Designing a minibinder for a Brucellaceae ribbon-helix-helix protein

How can a small helical protein cover a greasy patch while accommodating the charged and polar groups around it? That is the problem posed by this site on a putative DNA-binding ribbon-helix-helix protein from Brucellaceae. All structures here are computer models, and all effects on binding are predicted from them rather than measured.

Target sequence: MSEKTAPLASTTARSKARLRKHSITLHGHATSFSLEDAFYDIIVEIAAQNGQSLASLIAMIDDERDRENNLSSSLRLYALDWVLSKTGL

Starting binder, 65 residues: SAELIVELFKISMEDLVRDGLYEELESLAERLEEKIKEEGGDDDLLKRLESLEKRIKEIIKKEQS

Predicted structure:
Amino acid sequence: MSEKTAPLASTTARSKARLRKHSITLHGHATSFSLEDAFYDIIVEIAAQNGQSLASLIAMIDDERDRENNLSSSLRLYALDWVLSKTGL
Amino acid sequence: SAELIVELFKISMEDLVRDGLYEELESLAERLEEKIKEEGGDDDLLKRLESLEKRIKEIIKKEQS
Repeated sequence: MSEKTAPLASTTARSKARLRKHSITLHGHATSFSLEDAFYDIIVEIAAQNGQSLASLIAMIDDERDRENNLSSSLRLYALDWVLSKTGL
Repeated sequence: SAELIVELFKISMEDLVRDGLYEELESLAERLEEKIKEEGGDDDLLKRLESLEKRIKEIIKKEQS
């Protein structure tokens, strides 16, 4: 399973609302989160552009959260902020 | 694309409101609207965004009252 290279955000705007559960190790702890394919693909792209692992990026984003909010919402905000900060939508 | 970004916003809206991230959501909506206007998004996209912004304000008002 698990090929995420289907048409990227630049080629399709159709429903990317399918929620998938992901598991990852953050700071030595197993952590799970649910994230829509559209957001997950953006997070993966950000990590690639930064030259860092997906786990490293997610850990950084998780560290920025000091409220009780869940990781998924933090990831969505980060992805949206990144896309809105780019030149040329 | 602008259409994709509007869809991402729509997808995330309810979850962000549920998590109490109202200021962040309003800020994102304002930035998205500005970006669409600058980059030539069509009128249909702006109407969809305005509808979502209206829903956000209604939800925030309900949560605060």

Initially, the binder's first helix lays L8, I11 and S12 against target F39 and pairs D15 with target R76. Its second helix covers target L77, L80 and L84, while binder R31 forms a salt bridge with target D81. Each mutant is made from and compared with the template, the best design so far. Mutations always refer to the binder.

1. Problem: What does S12→F/D19→N/L21→I do to the starting design? Solution: Predicted affinity falls. In the template, S12 rests against target F39 and R76, D19 hydrogen-bonds to target S73, and loop residue L21 touches target L77. The mutant cannot be placed reliably, so its contacts are unknown. Phenylalanine may crowd the space that serine occupies, but no mutation can be blamed individually.

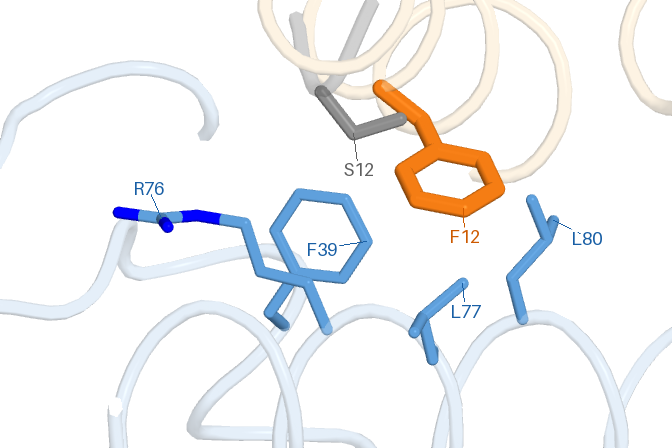
S12→F beside target F39, R76, L77 and L80, with the old side chain gray, the new one orange and target residues blue. Dashes in these pictures mark polar contacts in a single prediction; the text counts only contacts that most of the models share.

2. Problem: How does R18→I/L21→T/L28→M fare? Solution: It is predicted to impair binding. Beforehand, R18 grazes target N70, L21 meets target L77, and L28 in the second helix covers target L77, L80 and L84. Disturbing this leucine cluster could be costly, but the model offers no trustworthy arrangement in which to check.

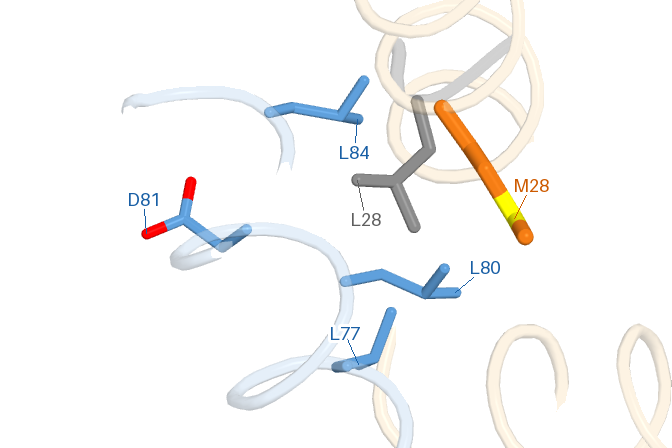
L28→M, overlaid on the template's pose, near target L77, L80, D81 and L84.

3. Problem: What follows from D19→H, at the end of the first helix? Solution: Predicted affinity is about unchanged, and the template stays. Histidine leans on target N70 in place of aspartate's hydrogen bond to target S73. Binder D15 picks up a bond to that serine and no longer sits close to the like-charged target E36, which may compensate.

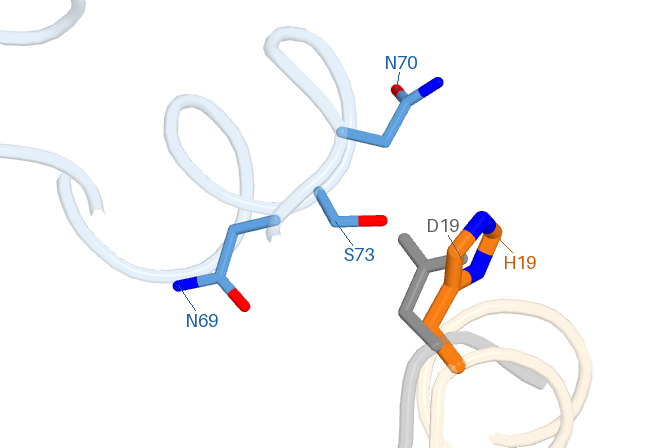
D19→H with target N69, N70 and S73.

4. Problem: How does the first helix respond to the larger side chain of L16→W? Solution: The predicted effect is neutral. Tryptophan retains leucine's contacts with target S73 and L77 and extends to R76 and L80. Elsewhere, binder L4 reaches target K16, but binder I11 loses target F39. The gains and the loss may cancel, and leucine stays.

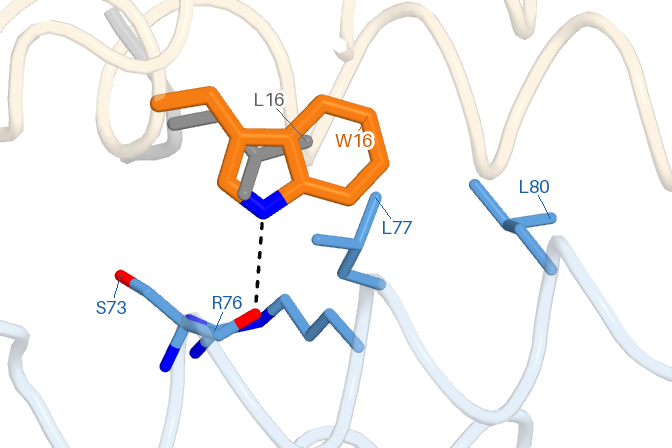
L16→W among target S73, R76, L77 and L80.

5. Problem: What happens when D19→E lengthens an acidic side chain? Solution: Predicted affinity holds level, leaving the template as it is. The hydrogen bond moves from target S73 to target N70, apparently an even trade at this polar edge.

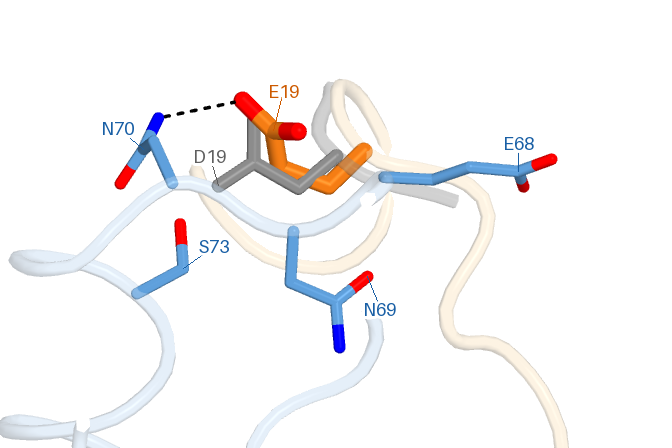
D19→E near target E68, N69, N70 and S73.

6. Problem: What is the effect of L4→Y, early in the first helix? Solution: Predicted affinity rises, and this mutant becomes the template. Leucine has no lasting contact, and tyrosine only brushes target K16 and A38. However, binder I5 now meets target L84, and binder L8 meets target L80. The benefit may therefore come from better seating of the neighboring nonpolar side chains.

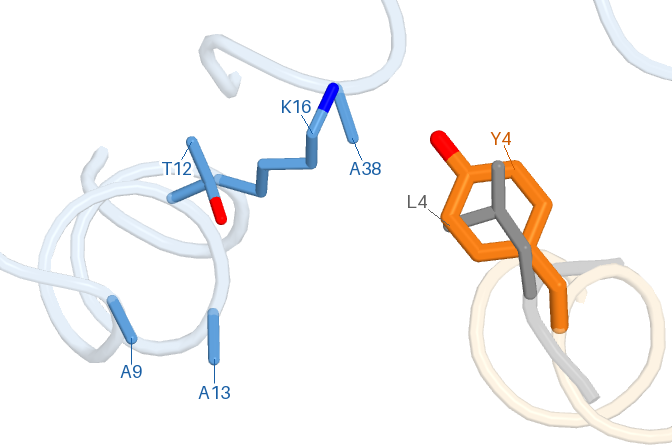
L4→Y with target A13, K16, A38 and nearby residues.

7. Problem: What does L8→T do, one helical turn further along? Solution: The predicted effect is negative. Threonine touches target F39 and L80, as leucine does, while binder I11 gains target K16 and binder D19 loses its packing against target S73. The contacts alone do not explain the decline, though a shorter, more polar side chain probably fills this greasy space less well.

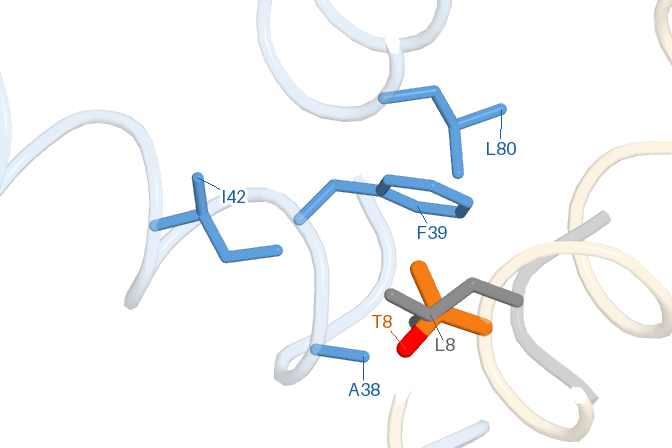
L8→T facing target A38, F39, I42 and L80.

8. Problem: And what of L8→W at the same position? Solution: This mutation is predicted to impair binding too. Leucine's fit against target F39 and L80 gives way to a complex too uncertain to interpret. Tryptophan may be too bulky, and together with the threonine result this suggests a space suited to a medium-sized hydrophobic residue.

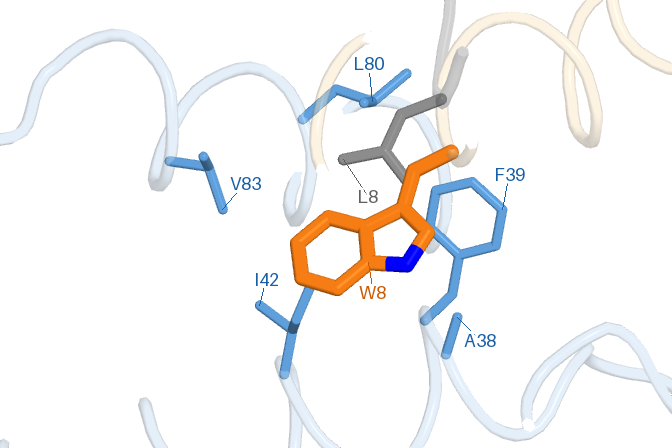
L8→W amid target A38, F39, I42, L80 and V83.

9. Problem: How does I11→M, in the middle of the first helix, compare? Solution: It is predicted to improve binding and is carried forward. Methionine keeps isoleucine's contacts with target A17, E36 and F39 and adds A13 and A38. Binder Y4 also settles against target A13, although binder K35 loses a hydrogen bond to the backbone of target K86. A longer, unbranched side chain plausibly follows this surface more closely.

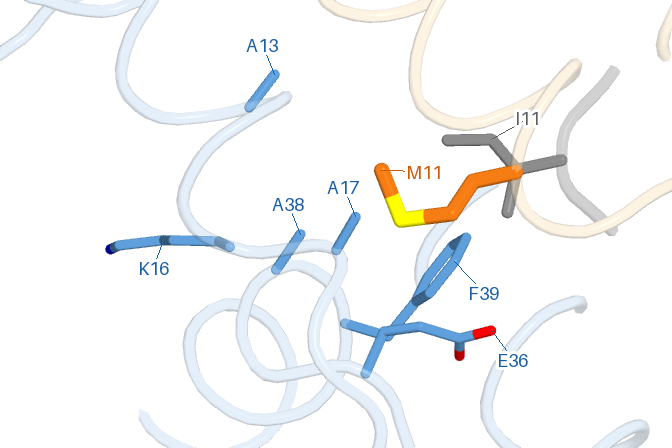
I11→M against target A13, A17, E36, A38 and F39.

10. Problem: What comes of E7→D/D15→P/E39→H? Solution: The predicted effect is positive, and all three enter the template. Position 7 exchanges contact with target A13 for packing and a salt bridge with target R14. Proline at 15 gives up the salt bridge to target R76 but still rests against it, and removes a negative charge near target E36. In the binder's loop, H39 lies against target G88 and L89, where the template's glutamate has no stable contact. Any of these could contribute, even though proline usually strains a helix.

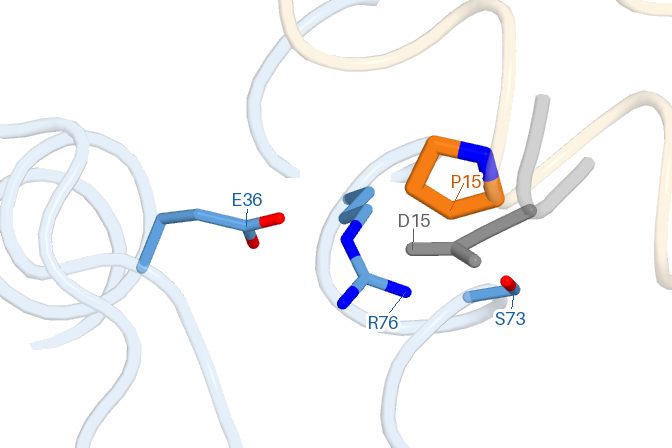
D15→P beside target E36, S73 and R76.

11. Problem: Where does S12→A/L21→Q/S27→G lead? Solution: Predicted affinity falls sharply. Position 12 shifts from target F39 to R76, while position 21 skims target N70 and S73 instead of S73 and L77. Binder L16 loses target S73 and L77, and binder M11 loses target A38, although binder L8 and F9 gain nonpolar contacts. Position 27 stays off the interface, but glycine could destabilize the second helix. The individual effects cannot be separated.

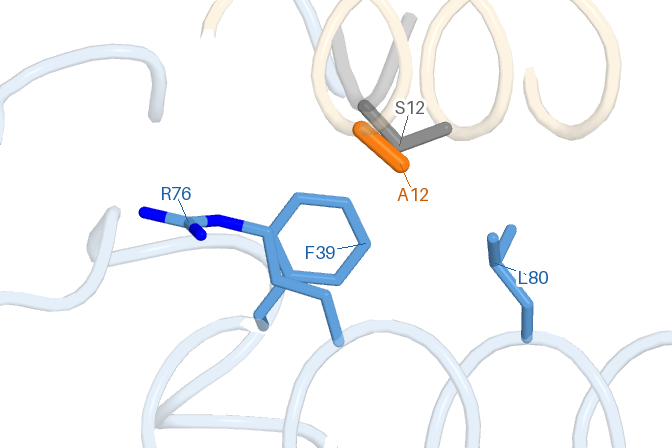
S12→A with target F39, R76 and L80.

12. Problem: Does the change in branching from I5→L matter in the first helix? Solution: Predicted affinity hardly moves, so isoleucine remains. Leucine keeps the contact with target V83 and drops the one with target L84, suggesting that either aliphatic shape covers enough of this patch.

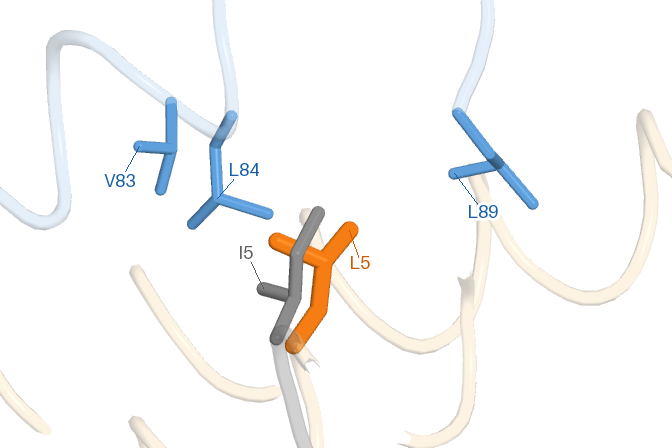
I5→L near target V83, L84 and L89.

13. Problem: What results from K10→N, also in the first helix? Solution: The predicted effect is negative. Lysine has no regular partner, whereas asparagine hydrogen-bonds to the backbone of target P7. Meanwhile, binder I5 and D7 lose packing against target L84 and R14 respectively, and binder R31 loses its bond to the backbone of target D81. A new bond near the target's possibly flexible N-terminus may not repay those losses.

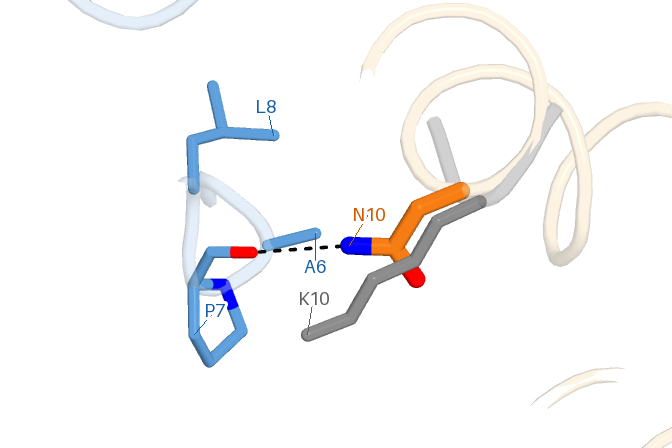
K10→N alongside target A6, P7 and L8.

14. Problem: How does the second helix take L28→I? Solution: Predicted binding is essentially the same, and the template is retained. Both isomers contact target L80 and L84, so preserving nonpolar bulk seems sufficient here.

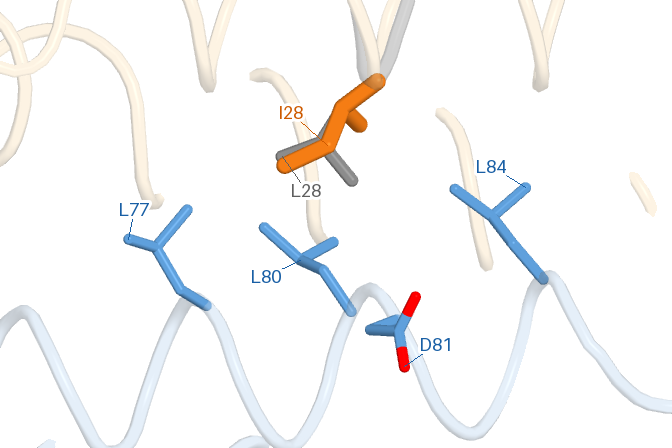
L28→I opposite target L77, L80, D81 and L84.

15. Problem: What does Y4→F/D7→E/H39→N bring? Solution: The predicted effect is negligible, and none is adopted. Phenylalanine keeps target A13 and adds I42. Glutamate preserves the salt bridge to target R14 without the packing, and asparagine holds target L89 but releases G88. Binder L8 gains target A38 and L80. The main interactions survive, and the smaller changes may balance.

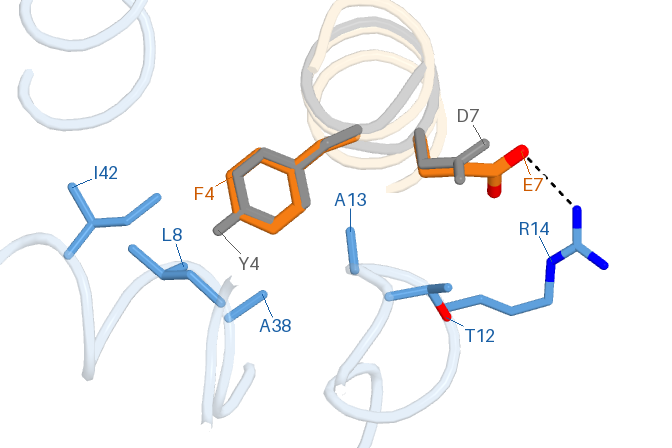
Y4→F/D7→E with target A13, R14, A38, I42 and nearby residues.

16. Problem: What is the outcome of S1→E/L28→A/L32→Y? Solution: It is predicted to impair binding severely. Position 1 loses a faint contact with target L89, and alanine at 28 scarcely reaches target L80 and L84, which leucine covers. Tyrosine at 32 keeps target L84 and adds T87 and L89. Binder L8 and F9 gain contacts, but binder M11 and S12 lose target E36 and F39 respectively, and binder R31 loses its backbone bond. A cavity at 28 is a plausible cause, though that mutation is not tested alone.

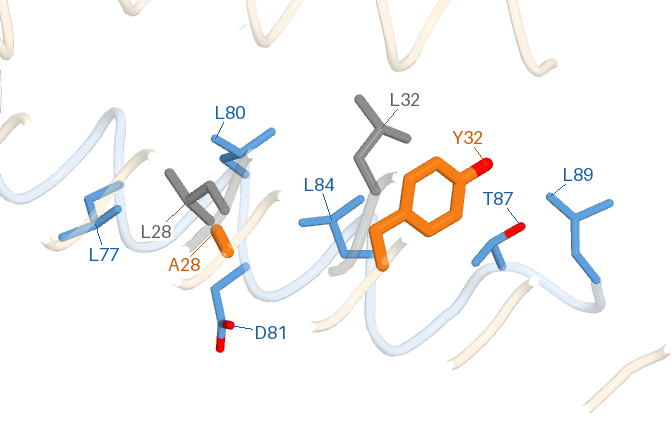
L28→A/L32→Y beside target L77, L80, D81, L84, T87 and L89.

The best design overall is mutant 10, which carries L4→Y/E7→D/I11→M/D15→P/E39→H. Its predicted affinity is far above that of the starting design, and its interface is modelled with confidence.

Final sequence: SAEYIVDLFKMSMEPLVRDGLYEELESLAERLEEKIKEHGGDDDLLKRLESLEKRIKEIIKKEQS

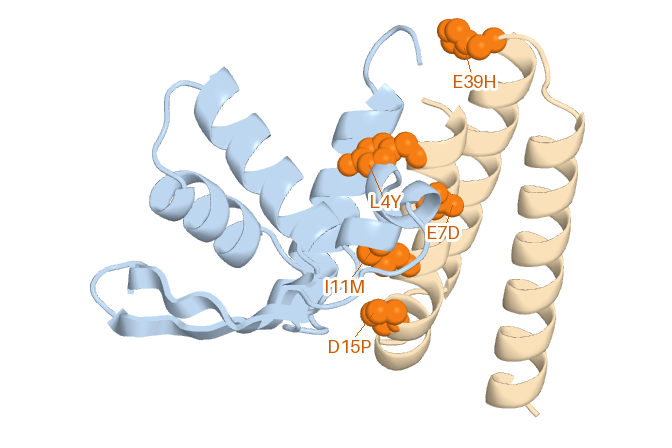
The whole final complex, with the target pale blue, the binder pale orange and side chains that differ from the start as orange spheres.

The predictions favor a binder that covers target F39 and the L77, L80, V83 and L84 patch with medium-sized nonpolar side chains. On the binder, that means leucine at 8, methionine at 11, and leucine or isoleucine at 5 and 28, supported by L16 and L32. An aromatic residue at 4 is favored as well.

Around that core, the preferred models place an acid at binder position 7 opposite target R14, binder R31 against target D81 and S85, and binder K35 and H39 along the target's C-terminal tail. Binder P15 avoids a like charge beside target E36, though it is supported only in combination with the mutations at 7 and 39. Position 19 accepts aspartate, glutamate or histidine.

The predictions argue against threonine or tryptophan at 8 and asparagine at 10. More tentatively, because the evidence comes from combined mutations, they discourage replacing binder S12 or L21, putting glycine at 27, or shrinking position 28. Extra contacts do not reliably raise predicted affinity, especially when established ones are lost in exchange.